Side-chain replacements in a nanobody against a Roseobacteraceae receiver domain

The target is a response regulator receiver domain-containing protein from Roseobacteraceae.

Target sequence: MRRILVLDDEALIALDLAGVLEDEGFAVCGPYNSVDDALDAIDAHAPDGAILDVNLGQDKTSAPVADRLGQHDIPFAFLTGYEQIDEKLEERHRDRPRLGKPFDRTRIATLVRGMLGN

Starting nanobody, numbered sequentially along the chain: DVQLVESGGGSVQAGGSLRLSCAASGKTLLILDAGWFRQAPGKEREGVAAGNAADPSTYYADSVKGRFTVSLDNAENTVYLQMNSLKPEDTALYYCAARNYLGDPTLRPEDYDYWGQGTQVTVSS

Predicted structure:
């Protein structure tokens, strides 16, 4: 069973995403709402993939978590709105896949299959 | 880092059919919005059809609805445009485009990041 780390500071979105992932046969690592908790989880649990909200509130982004996932060669995608994506992503993460909000069950399943290579 | 290569263009009589292909490499179509665009001489590039692997047949220009169909082959990483009941006004250079975003695909050319070289479709009256 593949484990997917979920990082999103909006609790209802995070729980909805976790539920969809579980229904699709994935285990969920989290969901987490902070960079520090997500970083600890990557080190402790070695997830197989991740979905990260770009904005974590209070001018914080998930970029440090994306950096750590990249260091471990763990595939991940950003969950974000389309129109503001380039301002929030550093250039080194612009090629990572992005899932638009609002999302549905089919989009999440499709993204995760593409991200994990099947 | 996404390469798109169109094929299948050509000349056909009005009422005929053509199937365009767009082979993608570098990224899987599972994580991309993709679309077909066209540009006739002296006209602006316009959106024809767009979709993604979650909903392959989401958006069509009014002028092609009922005649054109988008489909995807995830195993071949290829998007298709089936064009039926072709008309002389469908004559154009057809482009495949993609963006690194899985959402609600659009028919606006400015929303797309990756473009193919185009394949010519010519419909004779």
């Amino acid at each position: 069973m593949r484990r997917i780390l979920v990082l999103d500071d909006e609790a209802l979105i995070a729980l909805d995403l976790a539920g969809v992932l579980e229904d699709e046969g994935f285990a969920v690592c989290g969901p987490y709402n902070s960079v520090d908790d997500a970083l600890d989880a990557i080190d402790a649990h070695a997830p197989d993939g991740a979905i990260l909200d770009v904005n974590l509130g209070q001018d914080k982004t998930s970029a440090p978590v994306a950096d750590r996932l990249g260091q471990h060669d763990i595939p991940f995608a950003f969950l974000t709105g389309y129109e503001q994506i380039d301002e929030k992503l550093e250039e080194r993460h612009r090629d990572r896949p992005r899932l638009g909000k609002p999302f549905d069950r089919t989009r999440i399943a499709t993204l995760v299959r593409g991200m994990l290579g099947n | 880092d996404v390469q798109l290569v169109e094929s299948g263009g050509g000349s056909v009589q009005a009422g005929g059919s053509l199937r365009l292909s767009c082979a993608a490499s570098g990224k899987t179509l599972l994580i991309l919005d993709a679309g077909w665009f066209r540009q006739a001489p002296g006209k602006e590039r316009e959106g024809v059809a767009a979709g993604n692997a979650a909903d392959p047949s989401t958006y069509y220009a009014d002028s092609v609805k009922g005649r054109f169909t988008v489909s995807l082959d995830n195993a071949e990483n290829t998007v298709y445009l089936q064009m039926n009941s072709l008309k002389p006004e469908d004559t154009a250079l057809y482009y495949c485009a993609a963006r690194n975003y899985l959402g609600d695909p659009t028919l606006r050319p400015e929303d797309y990041d990756y473009w193919g070289q185009g394949t010519q479709v010519t419909v004779s009256s």

All structures and binding outcomes here were computed, and none was measured.

The first variant, G103N in CDR3, was predicted to diminish binding sharply relative to the starting nanobody, the initial baseline. The glycine backbone had hydrogen-bonded to target R107, whereas the variant could not be placed reliably. Asparagine may have crowded the loop in this starting arrangement.

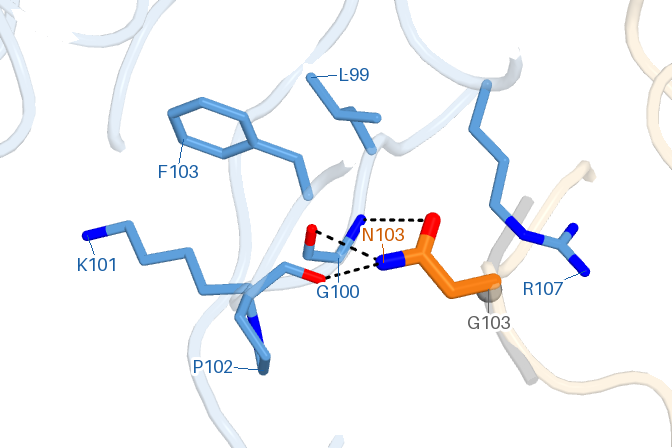
G103N near target L99, F103 and R107, with the old side chain gray, the new one orange and target residues blue. The close-ups each come from a single predicted structure, whose polar contacts are dashed; the text counts only contacts that most of the models share.

Y101W, also in CDR3, ranked lower than the baseline. The tyrosine had lain against target Y82, R98 and G100 and hydrogen-bonded to the Y82 backbone. Tryptophan has a larger ring and no hydroxyl, either of which could have mattered, but its complex was too uncertain to tell.

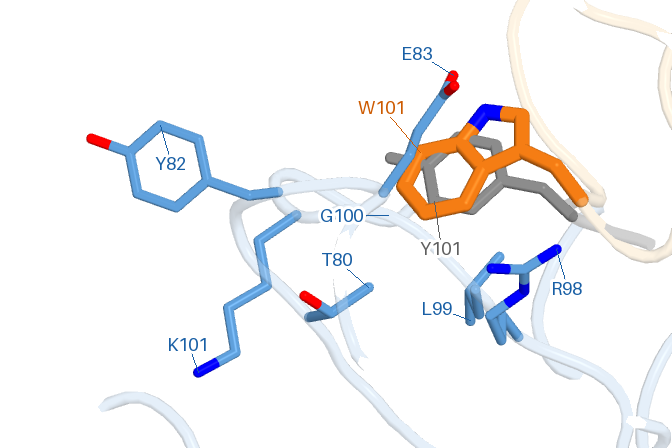
Y101W beside target Y82, R98 and G100.

L29F/D33I/R108E was expected to be a stronger binder and became the baseline. None of the original residues had touched the target consistently. Afterwards F29 in CDR1 only grazed target D95, while I33 in CDR1 and E108 in CDR3 still made no lasting contact. The nanobody shifted, however, bringing its V2, T28 and L30 against target D95, R96 and P97, respectively. Binder K27 lost its hydrogen bond to the D95 backbone, T28 left target G114, and L30 left target T110. The benefit may have come from this repositioning, but no single replacement could be credited.

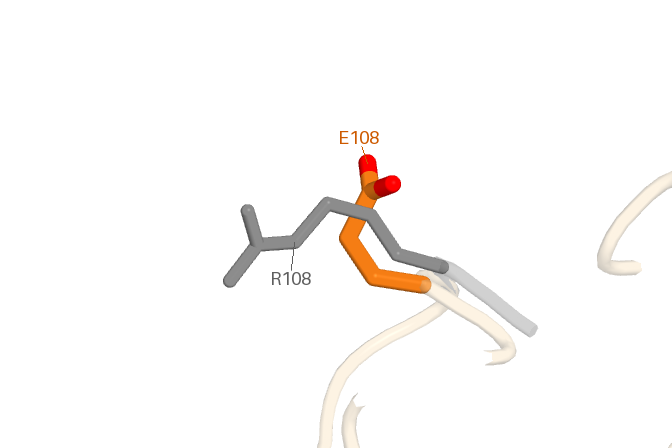
R108E, with the old binder laid onto the new pose and no target residue close enough to draw.

With A54L in CDR2, predicted binding fell steeply. Alanine had rested on the target helix at R107 and T110. Leucine touched T110 and L111 instead, and framework residue N74 lost its hydrogen bond to the backbone of target G114. The longer side chain probably changed how the nanobody sat on the helix.

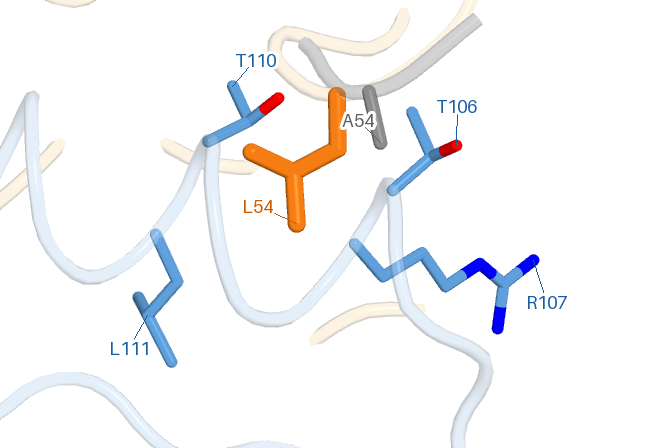
A54L against target T106, R107, T110 and L111.

A53G/N100Q/Y101L ranked below the baseline. In CDR2, glycine gave up alanine's faint contact with target T110. In CDR3, N100 had hydrogen-bonded to the backbones of target R94, D95 and R96, and to R98 through both backbone and side chain. Glutamine, one carbon longer, lay along D95 to P97 but kept only the D95 bond and the backbone pairing with R98. L101 touched just target R98, where tyrosine had also covered I85, L99 and G100. Either CDR3 loss could explain the decline, and the binder's N74 bond disappeared too.

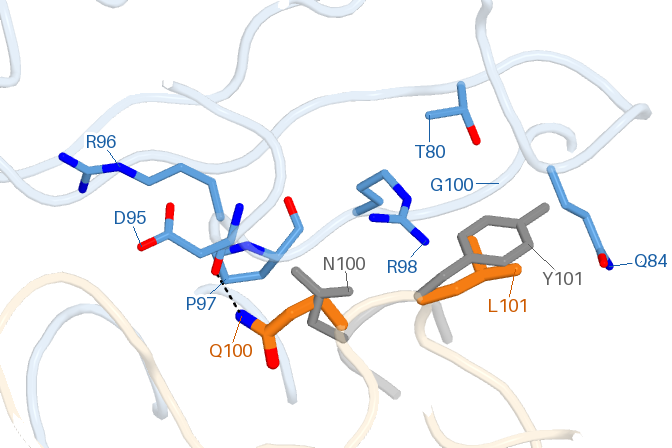
N100Q and Y101L near target D95, R96, P97 and R98.

L30Y in CDR1 was expected to be a much weaker binder. Leucine had nestled against target P97 and G114, a compact surface suited to a nonpolar side chain. No dependable complex emerged with tyrosine, perhaps because its ring was hard to accommodate with the rest of the binder unchanged.

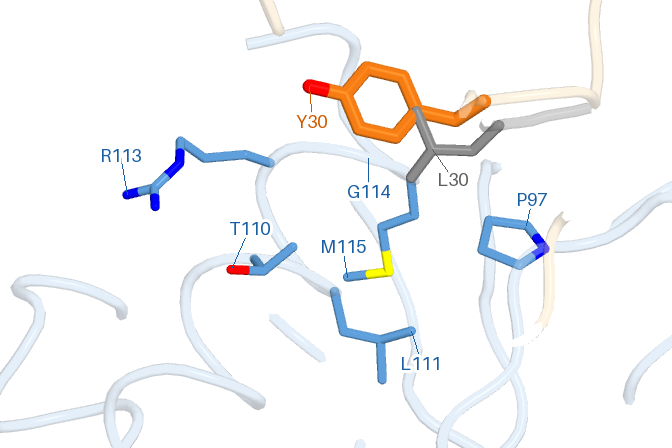
L30Y near target P97, L111, G114 and M115.

L102V in CDR3 was predicted to diminish binding. Valine preserved leucine's backbone pairing with target R98 and its contacts with L99 and R107, and even added T110 and L111. Elsewhere, binder A54 lost target R107 and N74 lost its bond to target G114. The shorter, beta-branched residue may have gained its contacts at the expense of the wider fit.

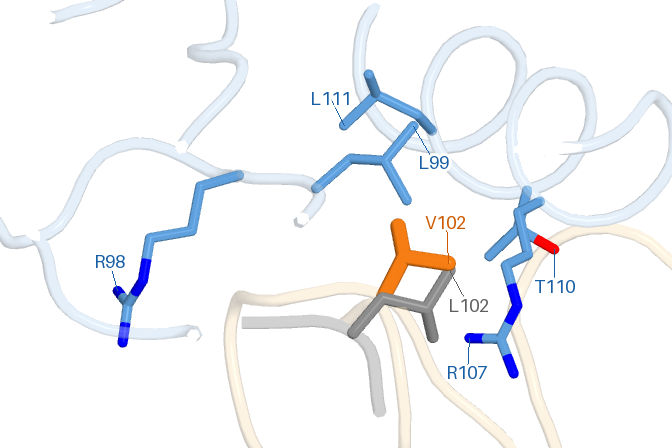
L102V among target R98, L99, R107, T110 and L111.

T28D/L30Y/Y101V also ranked lower. In CDR1, D28 kept threonine's contact with target R96 and added a salt bridge to it. Y30 did find a place this time, keeping target P97 and trading G114 for M115, whose backbone it hydrogen-bonded. But V101 retained only target R98 from tyrosine's broad footprint, and the binder's N74 bond was lost again. The new polar contacts apparently did not offset those losses.

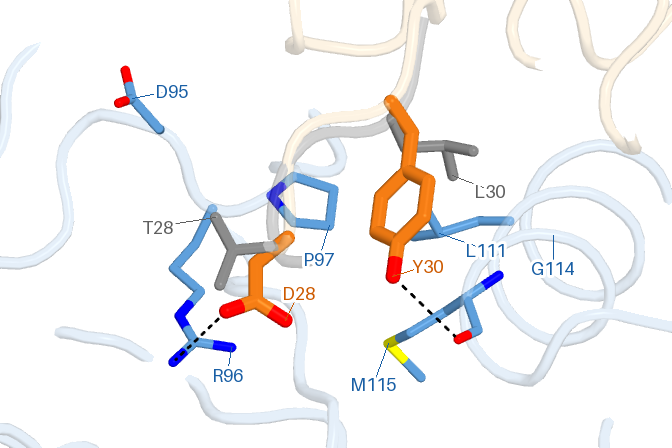
L30Y and T28D near target R96, P97, G114 and M115.

Predicted binding dropped heavily with N100K, and no credible arrangement was found. Asparagine's short amide can both donate and accept hydrogen bonds, which suited the target backbone from R94 to R98. Lysine is longer, only donates, and would bring positive charge near three target arginines, so it probably could not rebuild that network.

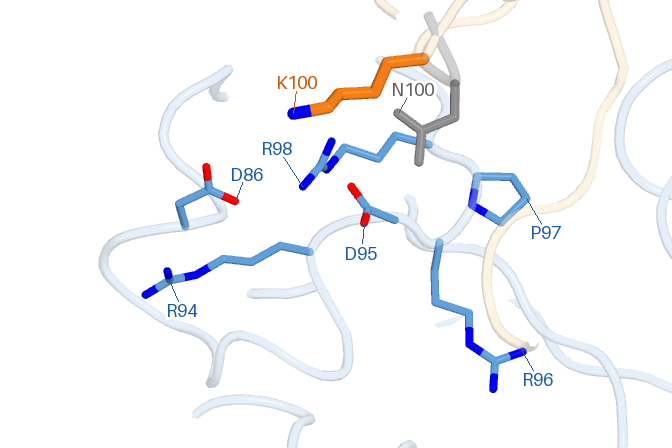
N100K beside the target stretch from R94 to R98.

T28I/F29Y/D113G ranked far below the baseline. T28 had leaned on target R96, F29 had brushed target D95, and D113 in CDR3 had made no consistent contact. The variant's placement was unreliable, and these sparse earlier contacts did not reveal which replacement was responsible.

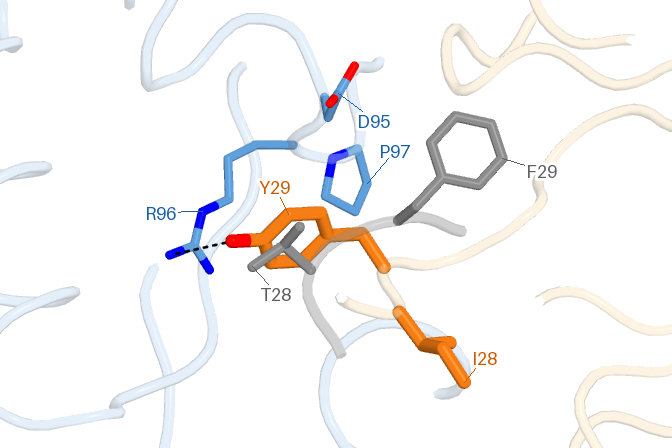
F29Y and T28I near target D95, R96 and P97.

L32W in CDR1 was predicted to diminish binding greatly. Leucine had sat against target P97, and the tryptophan variant had no well-defined binding position. A rigid double ring may simply have been too large for the space.

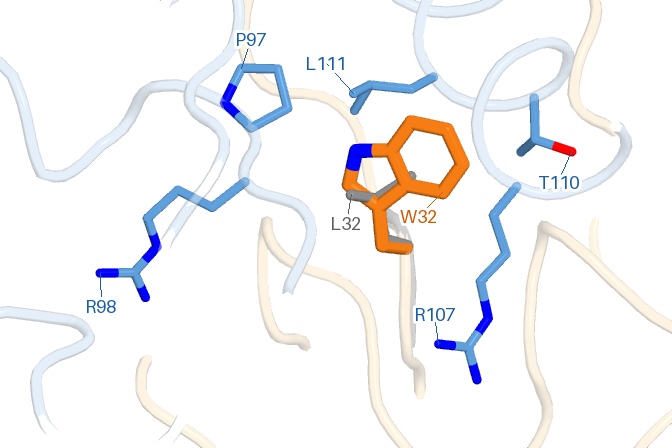
L32W near target P97, R98 and L111, with the variant laid onto the earlier design's pose.

G103R left predicted binding essentially unchanged, so the baseline stayed. Like glycine, arginine only skimmed target R107, while binder R99 came near the like-charged target R98. Position 103 could evidently hold a large side chain here. The earlier asparagine had been tried before the nanobody shifted, so its result did not establish a general need for glycine.

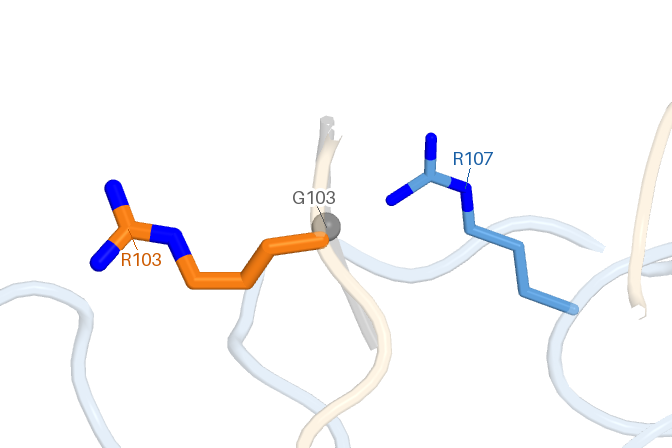
G103R beside target R107.

P56G in CDR2 was predicted to boost binding and was carried forward as the new baseline. Neither residue touched the target consistently. Elsewhere, binder L30 gained target L111, and N74 gained both contact with target T110 and a hydrogen bond to its backbone. In exchange, binder L32 loosened from target P97, A54 left target R107, and L102 lost its backbone pairing with target R98. Exchanging rigid proline for flexible glycine may have let the nanobody settle differently against the helix.

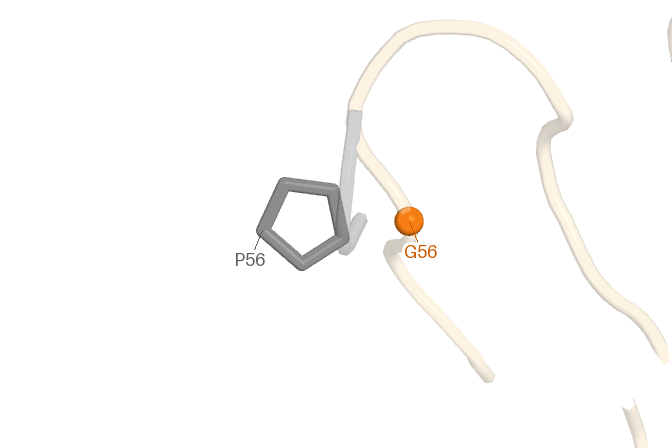
P56G, with no target residue close enough to draw.

L32S/Y101Q/Y114S was expected to be a far weaker binder. In this baseline, Y101 lay against target E83, Q84 and R98, L32 lightly touched target P97, R98, T110 and L111, and Y114 at the end of CDR3 grazed target R94 and D95. All three became smaller polar residues, and no trustworthy complex remained. Lost packing was a plausible cause, though the blame could not be divided.

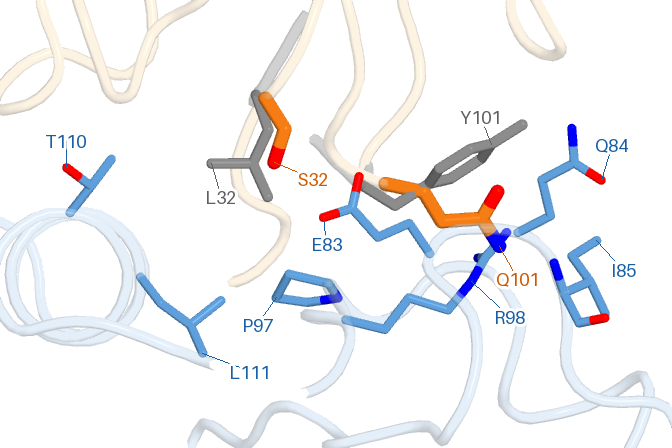
Y101Q and L32S near target E83, Q84, P97 and R98, with the variant laid onto the earlier design's pose.

F29Y by itself ranked much lower. Phenylalanine now rested on target D95, and adding one hydroxyl left the model without a convincing placement. That contact alone did not explain so large an effect, although the hydroxyl may have disturbed the packing of CDR1. This replacement could also have accounted for the earlier T28I/F29Y/D113G result.

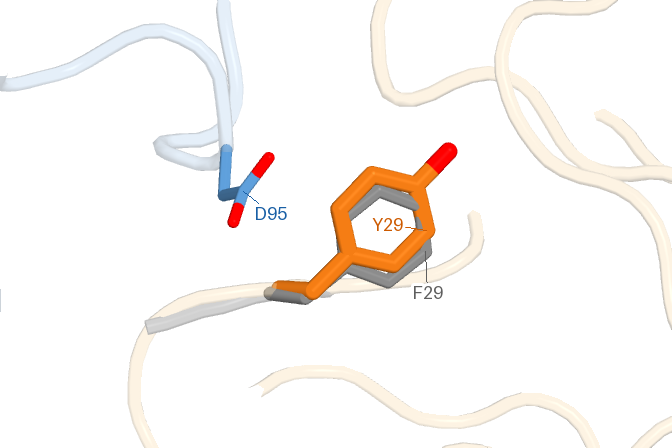
F29Y beside target D95.

For T28I/L30F/L102F, the prediction was diminished binding. I28 stayed on target R96, F30 kept target P97 and G114 but exchanged L111 for M115, and F102 added target L99 and T110 to R107. Binder A54 and Y114 also gained contacts. However, N74 lost its bond to target G114, N100 lost one to target R98, and Y101 left target E83. The extra bulk seemed to buy packing at the cost of hydrogen bonds.

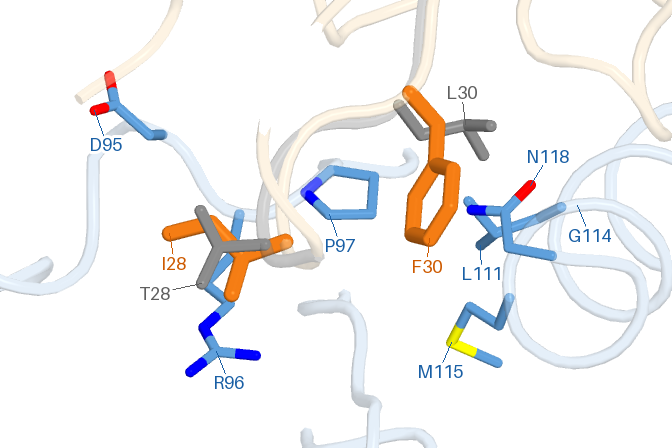
L30F and T28I near target R96, P97, L111, G114 and M115.

T28S/L32F/Y101L ranked far lower and could not be positioned with confidence. Serine removed a methyl group beside target R96, phenylalanine added bulk near target P97 and L111, and leucine removed the ring lying on target E83, Q84 and R98. The latter two echoed earlier unfavorable replacements, but their effects were not separated.

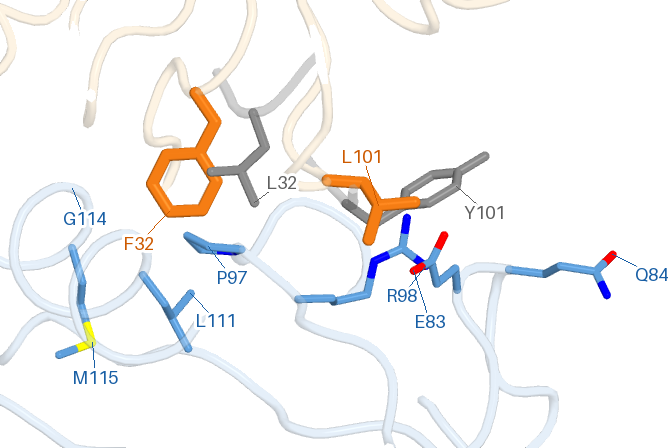
Y101L and L32F near target E83, Q84, P97, R98 and L111.

The best design overall was L29F/D33I/P56G/R108E. It was expected to be a much stronger binder than the starting nanobody, with moderate confidence in the modelled interface.

Final sequence: DVQLVESGGGSVQAGGSLRLSCAASGKTFLILIAGWFRQAPGKEREGVAAGNAADGSTYYADSVKGRFTVSLDNAENTVYLQMNSLKPEDTALYYCAARNYLGDPTLEPEDYDYWGQGTQVTVSS

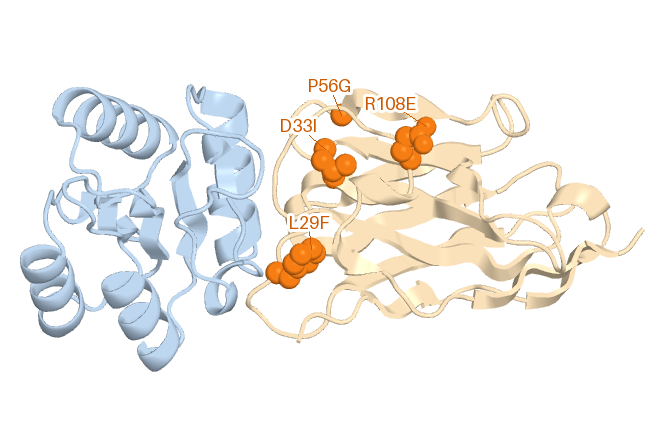
The final complex, with the target pale blue, the binder pale orange and side chains that differ from the start as orange spheres.

On this target, the predictions favored a binder spanning the R94 to R98 stretch and the helix from R107 to G114. Along the first, they favored asparagine at binder position 100 to bond with the target backbone, tyrosine at 101 to cover target E83, Q84 and R98, and phenylalanine at 29 beside target D95. Binder V2 and T28 added contacts with target D95 and R96.

Toward the helix, modest nonpolar side chains fared best: leucine at binder 30 against target P97, L111 and G114, leucine at 102 against target R107, and a small alanine at 54 against target T110. Framework N74 bonded to the backbones of target T110 and G114, and its G114 bond was missing in several lower-ranked variants. Away from direct contact, glycine at binder 56 was favored over proline.

The predictions argued against extra bulk at binder 30, 32 and 54, lysine at 100, tyrosine at 29, tryptophan at 101 and valine at 102. Smaller residues at 101 also fared poorly, though only combinations were tried. Both predicted gains came from positions with little or no target contact at the time, while adding contacts at the interface repeatedly cost others nearby.